How does a helix grip a surface where small threonines and valines lie among charged side chains? Any polar group it buries gives up water and needs a new partner. That was the problem posed by the strands and loops of this target, a bacterial DUF1573 domain-containing protein.

The target sequence was: MKSIMTMFVIASLAFSASAQDAKKTEKGKKQPTEKAAKSQKQTQPITFKTLVIDRPNIAYGADETFTFEFKNTGKTPIIISNVQTSCGCTTADKPSEPVQPGKSSKISVKYDTKRVGDFTKTITVTTNVGDPVVLTIKGKVAPDGGSTAPTAPAH

The starting design, a 91-residue minibinder with two helices, was: SEQMERMLRRMLRMQFQLMQRLDQQSNRNTDRANEMQEKMKEAGSEEARERFRRLYRRFDRASKRLVRQMDEVIEVMNLILYLLNLLKQLQ

Predicted structure:
Amino acid sequence: MKSIMTMFVIASLAFSASAQDAKKTEKGKKQPTEKAAKSQKQTQPITFKTLVIDRPNIAYGADETFTFEFKNTGKTPIIISNVQTSCGCTTADKPSEPVQPGKSSKISVKYDTKRVGDFTKTITVTTNVGDPVVLTIKGKVAPDGGSTAPTAPAH
Amino acid sequence: SEQMERMLRRMLRMQFQLMQRLDQQSNRNTDRANEMQEKMKEAGSEEARERFRRLYRRFDRASKRLVRQMDEVIEVMNLILYLLNLLKQLQ
């Protein structure tokens, strides 16, 4: 709480300070963050279709696999050296061979769906081409024998 | 710039450690809630079943609160990673 809240506020102020150079003028330096976002593709050699998969209605005991597709948008082969899950209730598979430029691959994640209730889990992907990528799976597993959320349990 | 990068990477490591602690607490509350559901099924009286139901709600609420806190940590981690990417573009 202390460090997270402080850093979050500081990061926001630093971002605002950069925007302070922008005036009401419609041209010039007033939107540096928008241009940086649009050029993001050229500086990220591993590109995931999505970083978050949310499944709010998982049946008890279902065989749920969360598939994160990515493409090598860089110029060198991508090696995924490590895939670390936040707990043992989550397992992940990674490609064993390098992913060549222009090619796509996937990381498959399984969650223990006998664990009833809400969850959020992270998968940290370490590569040879950049900073770690954080993937997130989240959702809710229904109670055993009950997938109808609005029905009160019978006494 | 290099000092900023080192600071951001240290903060990111702290977020990973915080996430692991929140995940362990969330798992414990989820396990307790699931245990209470099983005890409700085996309860021999309505009084016992209601007592387990109260405990279930308590652990379930704690689990949901922890999941929300984990969502906030993930947002901070993604912001840090975004800032690290911007620093690379300036080099």

Every structure and effect described here came from a structural model, and remains a plausible but untested prediction. Each candidate was built on the best design so far, the incumbent, and compared with it.

The first candidate combined N34W, S63Y, L79W and N85Q. Predicted affinity fell sharply, and no reliable pose emerged. Binder N34 had hydrogen-bonded to the backbone of target V116, and binder N85 to target T43, while the other two positions were marginal or uninvolved. Lost hydrogen bonds or added aromatic bulk could have been responsible, but no mutation could be singled out.

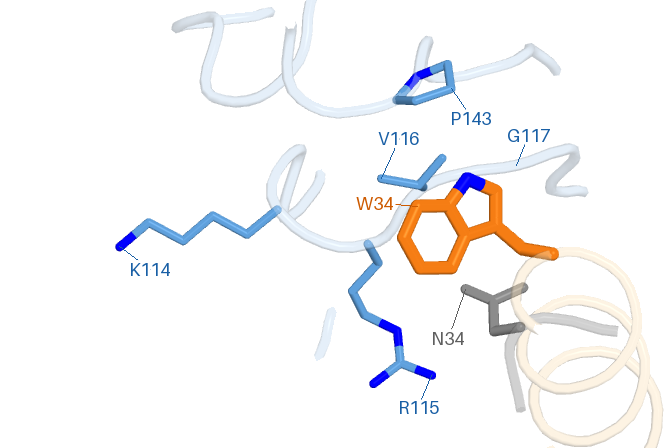
N34W is shown near target K114, R115 and V116, with the old side chain gray, the new one orange and target residues blue. These views use one predicted model apiece and draw its polar contacts as dashes; a bond that most other predictions lack is treated as absent in the text.

Next came V67T, which underperformed badly in silico. The valine had rested against target F119, and with threonine the binder could not be placed with confidence. Threonine keeps the branched shape but trades a methyl for a hydroxyl, so the starting design, at least, may have depended on that nonpolar contact.

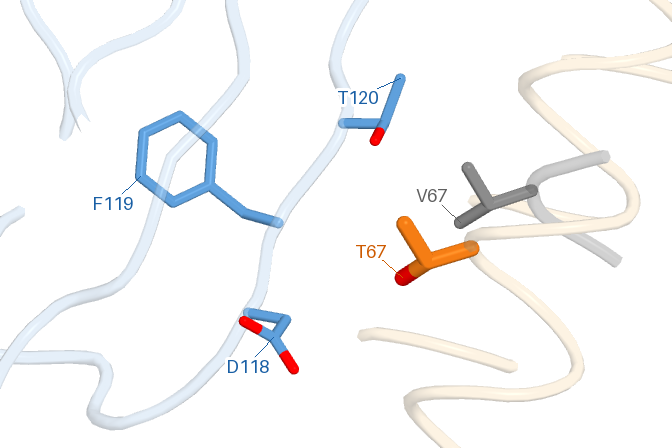
V67T is shown with target D118, F119 and T120.

L81I was strongly disfavored by the calculation. Leucine had only grazed target D131, P132 and V134; isoleucine kept no lasting contact, and the binder shifted. Such light contacts hardly explained so large a loss, although branching next to the backbone may have suited the helix less well.

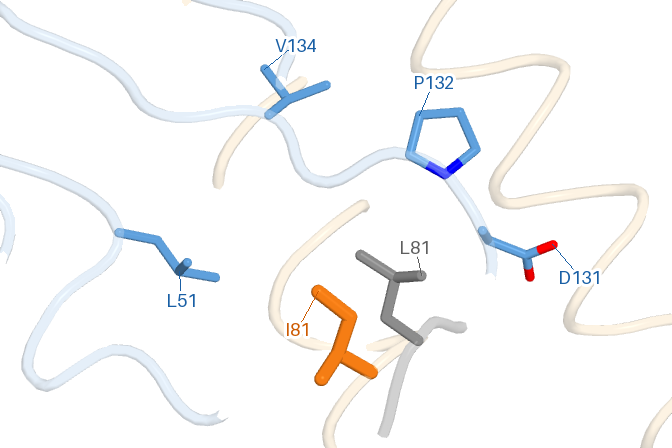
L81I is shown near target D131, P132 and V134.

With Q20M, on the first helix, predicted affinity decreased. Both side chains merely brushed target Q84, but the pose moved: binder F16 gained contact with target P132, while binder K64 lost its packing against target D118. These exchanges offered no clear cause, and the starting design remained the incumbent.

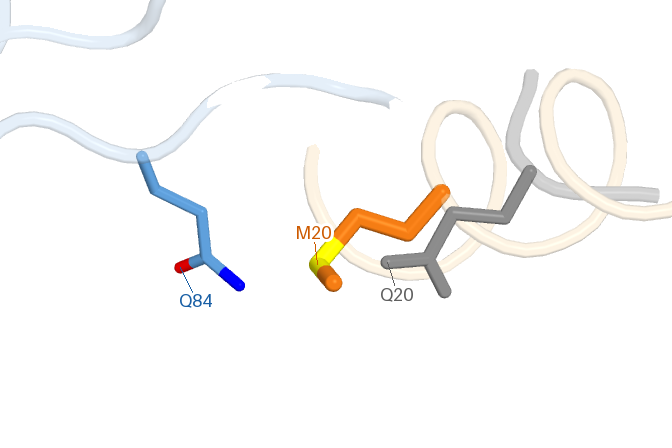
Q20M is shown beside target Q84.

A62E, on the second helix, outperformed the start in silico and became the incumbent. Neither residue engaged the target, so the benefit was presumably indirect. As the pose adjusted, binder T30 met target R115 and binder N34 hydrogen-bonded to the backbone of target K114, though other contacts lapsed, including the bond from binder D71 to target T120.

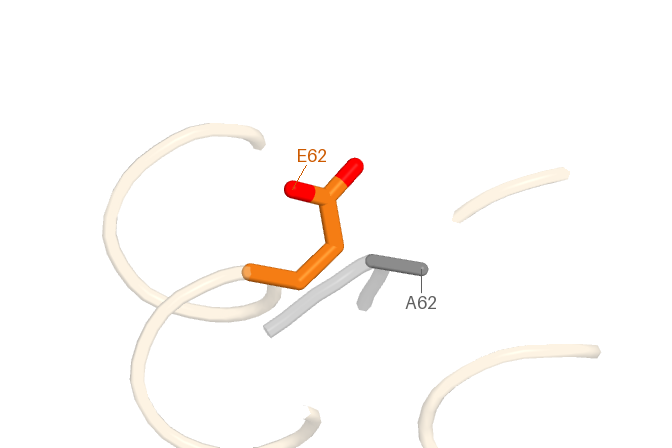
A62E is shown with no target residue close enough to draw.

R9M, K64Y, I74K and N78H arrived together, and predicted affinity dropped steeply, leaving no trustworthy pose. Binder R9 and K64 had formed salt bridges with target D131 and D118, which neutral replacements could not reproduce. Binder I74, which had lain against target T122 and T136, became charged, while binder N78 had made only glancing contacts. Any of these changes might have contributed.

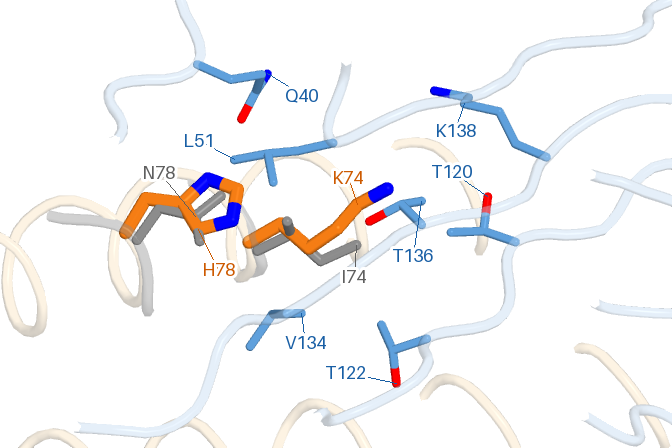
I74K and N78H are overlaid on the earlier pose, near target T122, V134 and T136.

The calculation heavily disfavored L81M. In the incumbent, this leucine sat against target P132; with methionine, no convincing complex formed. Since isoleucine had also fared poorly, the position seemed to need leucine's particular shape as well as its hydrophobicity.

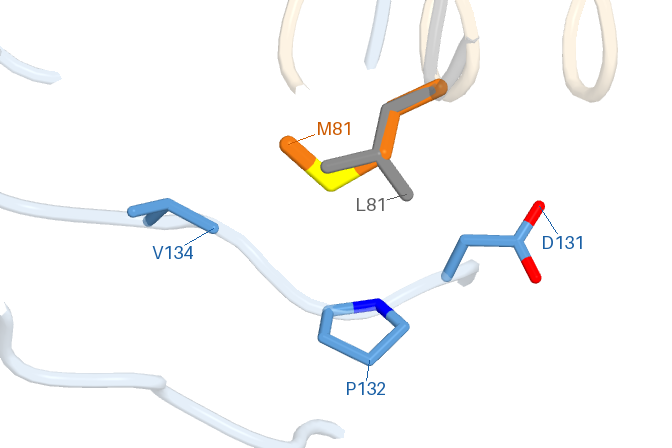
L81M is overlaid on the earlier pose, beside target D131, P132 and V134.

N78Q increased predicted affinity and was carried forward with A62E. Asparagine had scarcely reached target V134, whereas glutamine, one methylene longer, hydrogen-bonded to its backbone. The extra reach probably let the same amide satisfy an exposed polar group on that strand. Binder D71 also regained target T120, although binder K41 lost its salt bridge to target D144.

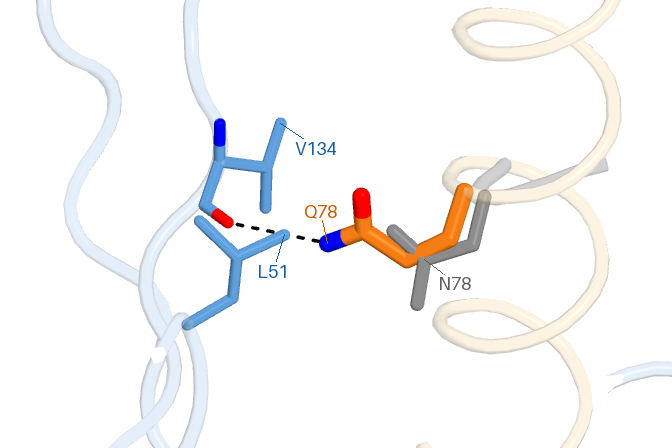
N78Q is shown in the new pose with target L51 and V134.

A43S left predicted affinity essentially unchanged and was set aside. Neither small side chain held on to the target. Binder Q37 picked up contacts with target P143 and D144 as the pose moved, but to no net advantage.

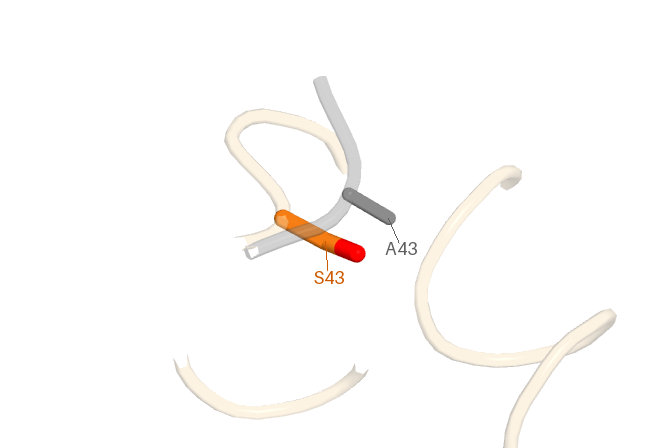
A43S is shown without target residues, none being near enough.

R53E performed on a par with the incumbent in silico. Arginine had lacked a stable partner, and glutamate came to lie against target P150, near the end of that chain. Proline offers a carboxylate no complementary charge, which may be why the contact added little. The incumbent stayed.

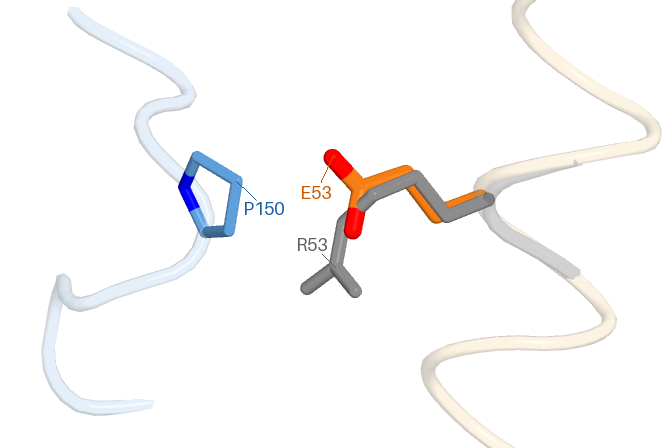
R53E is shown in the new pose beside target P150.

The following candidate carried D23N, I74L, L81F and N85T, and it underperformed by a wide margin in silico, with no dependable pose. Binder D23 had hydrogen-bonded to target S86 and paired with target K121, a salt bridge that asparagine cannot make. Binder I74 had touched target T122, binder N85 had bonded to target T43, and binder L81 had already proved sensitive. The blame could not be divided among them.

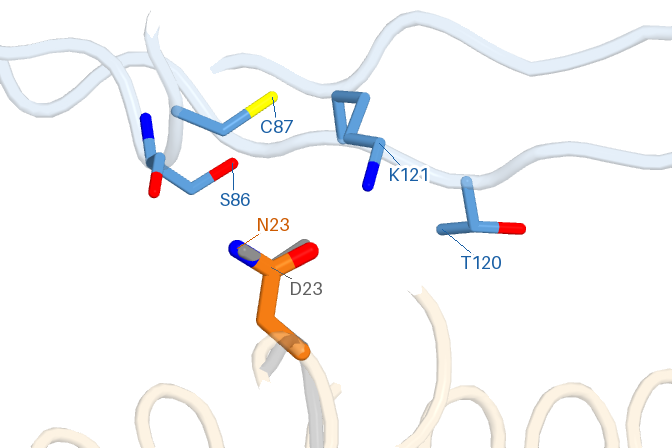
D23N is overlaid on the earlier pose, near target S86, C87 and K121.

The calculation was indifferent to Q89E, so it was not kept. Near the binder's C-terminus, a hydrogen bond to target T43 gave way to contact with target Q42. Either the exchange was even or neither interaction mattered much.

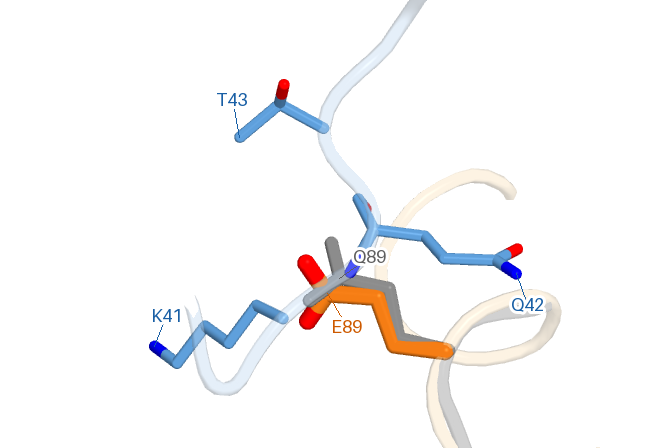
Q89E is shown in the new pose with target K41, Q42 and T43.

With Y82E, predicted affinity held steady, and so did the incumbent. Tyrosine had just skimmed target K41, and glutamate found no regular partner. The aromatic ring apparently contributed little to this interface.

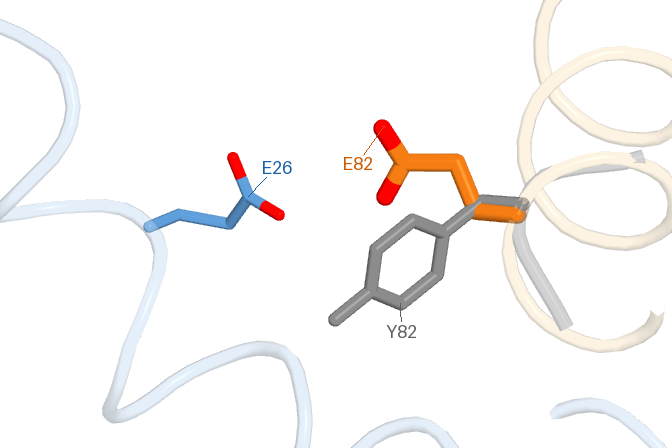
Y82E is shown in the new pose with target E26.

D31W, K41V, D71Q and I74Y were then tried together. Predicted affinity decreased greatly, and the binder's placement became uncertain. The mutations removed the acids that had paired binder D31 with target R115 and binder D71 with target K138. They also replaced a lysine lightly touching target D144 and put a large ring where isoleucine had met target T122. Lost charge pairing and crowding were both plausible causes.

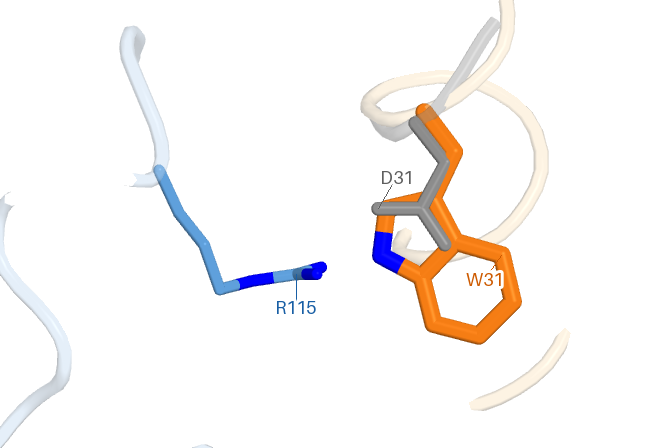
D31W is overlaid on the earlier pose beside target R115.

Another candidate joined A43S, R53E, L55F and V67T. It was favored by the calculation, and all four mutations entered the incumbent. Binder positions 43, 53 and 55 made no sustained target contact before or after. Binder V67 had pressed against target D118 and F119, whereas threonine only brushed target D118, T120 and K138. In the shifted pose, binder M19 met target T122, and binder N34 and Q37 gained hydrogen bonds to the backbones of target K114 and D144, respectively.

Recall that V67T alone had been very damaging in the starting design, while A43S and R53E had each been neutral. Perhaps the accumulated changes made the valine dispensable. L55F was never tried alone, so the credit belonged to the combination.

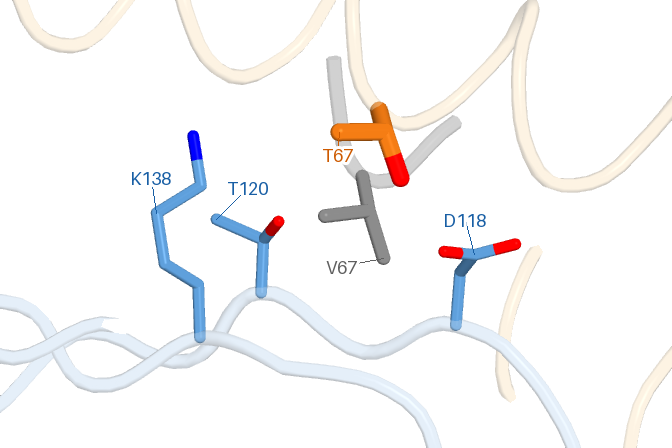
V67T is shown in the new pose with target D118, T120 and K138.

L79M made no appreciable difference to predicted affinity and was dropped. Leucine had had no consistent partner, while methionine reached target I10, and binder L83 met target L13. These hydrophobic contacts lay outside the main site and seemed to add little.

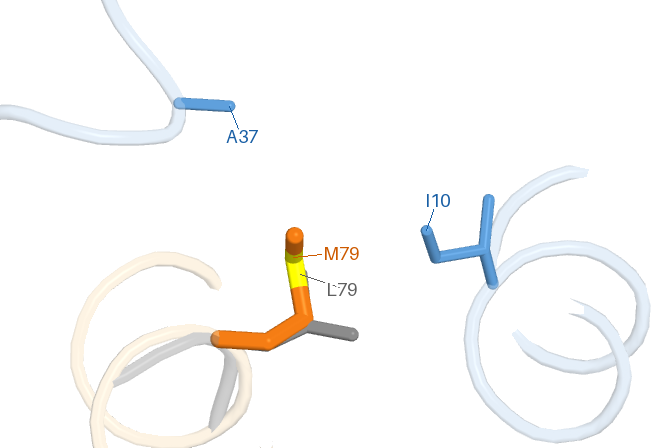
L79M is shown in the new pose with target I10 and A37.

Q37H roughly matched the incumbent in silico and did not replace it. Histidine preserved glutamine's contacts with target P143 and D144, including the backbone hydrogen bond, and its ring also reached target Y60 and V116. The broader contact brought no computed gain, perhaps because glutamine already supplied what was useful.

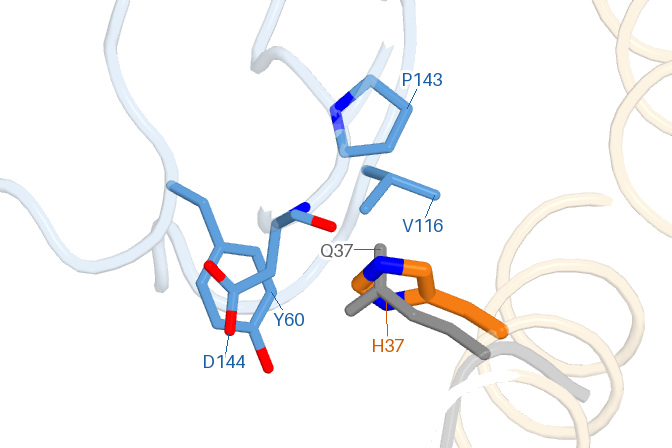
Q37H is shown among target Y60, V116, P143 and D144.

The best design overall therefore carried A43S, R53E, L55F, A62E, V67T and N78Q, and its predicted affinity was far higher than that of the start.

Its sequence was: SEQMERMLRRMLRMQFQLMQRLDQQSNRNTDRANEMQEKMKESGSEEARERFERFYRRFDRESKRLTRQMDEVIEVMQLILYLLNLLKQLQ

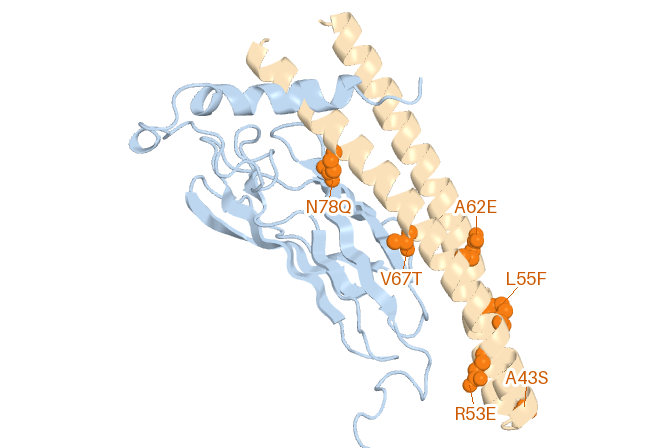
The whole final complex is shown with the target pale blue, the binder pale orange and the mutated side chains as orange spheres.

So what did this target want from a binder? The predictions favored nonpolar side chains over its strands, with binder F16, M19, M70 and I74 covering target T120, T122, T124 and V134, and aromatic binder F52, Y56 and F59 against its loops. Around them lay complementary charges: the binder's acidic D23, D31 and D71 faced target K121, R115 and K138, while its basic R9 and K88 faced target D131. Amides at binder positions 34, 37 and 78 bonded to the target backbone, with glutamine at 78 the best-supported direct gain and histidine an acceptable substitute at 37. Many of the other roles rested on the modelled structure or on grouped mutations.

The calculation disfavored replacing binder L81, putting methionine at binder position 20, and combinations that removed salt bridges or brought large rings to polar contact positions. Extra peripheral contacts earned little. It did favor some changes away from the interface, such as A62E, and it accepted threonine at binder position 67 only alongside other mutations, so each side chain had to be judged in the design that carried it.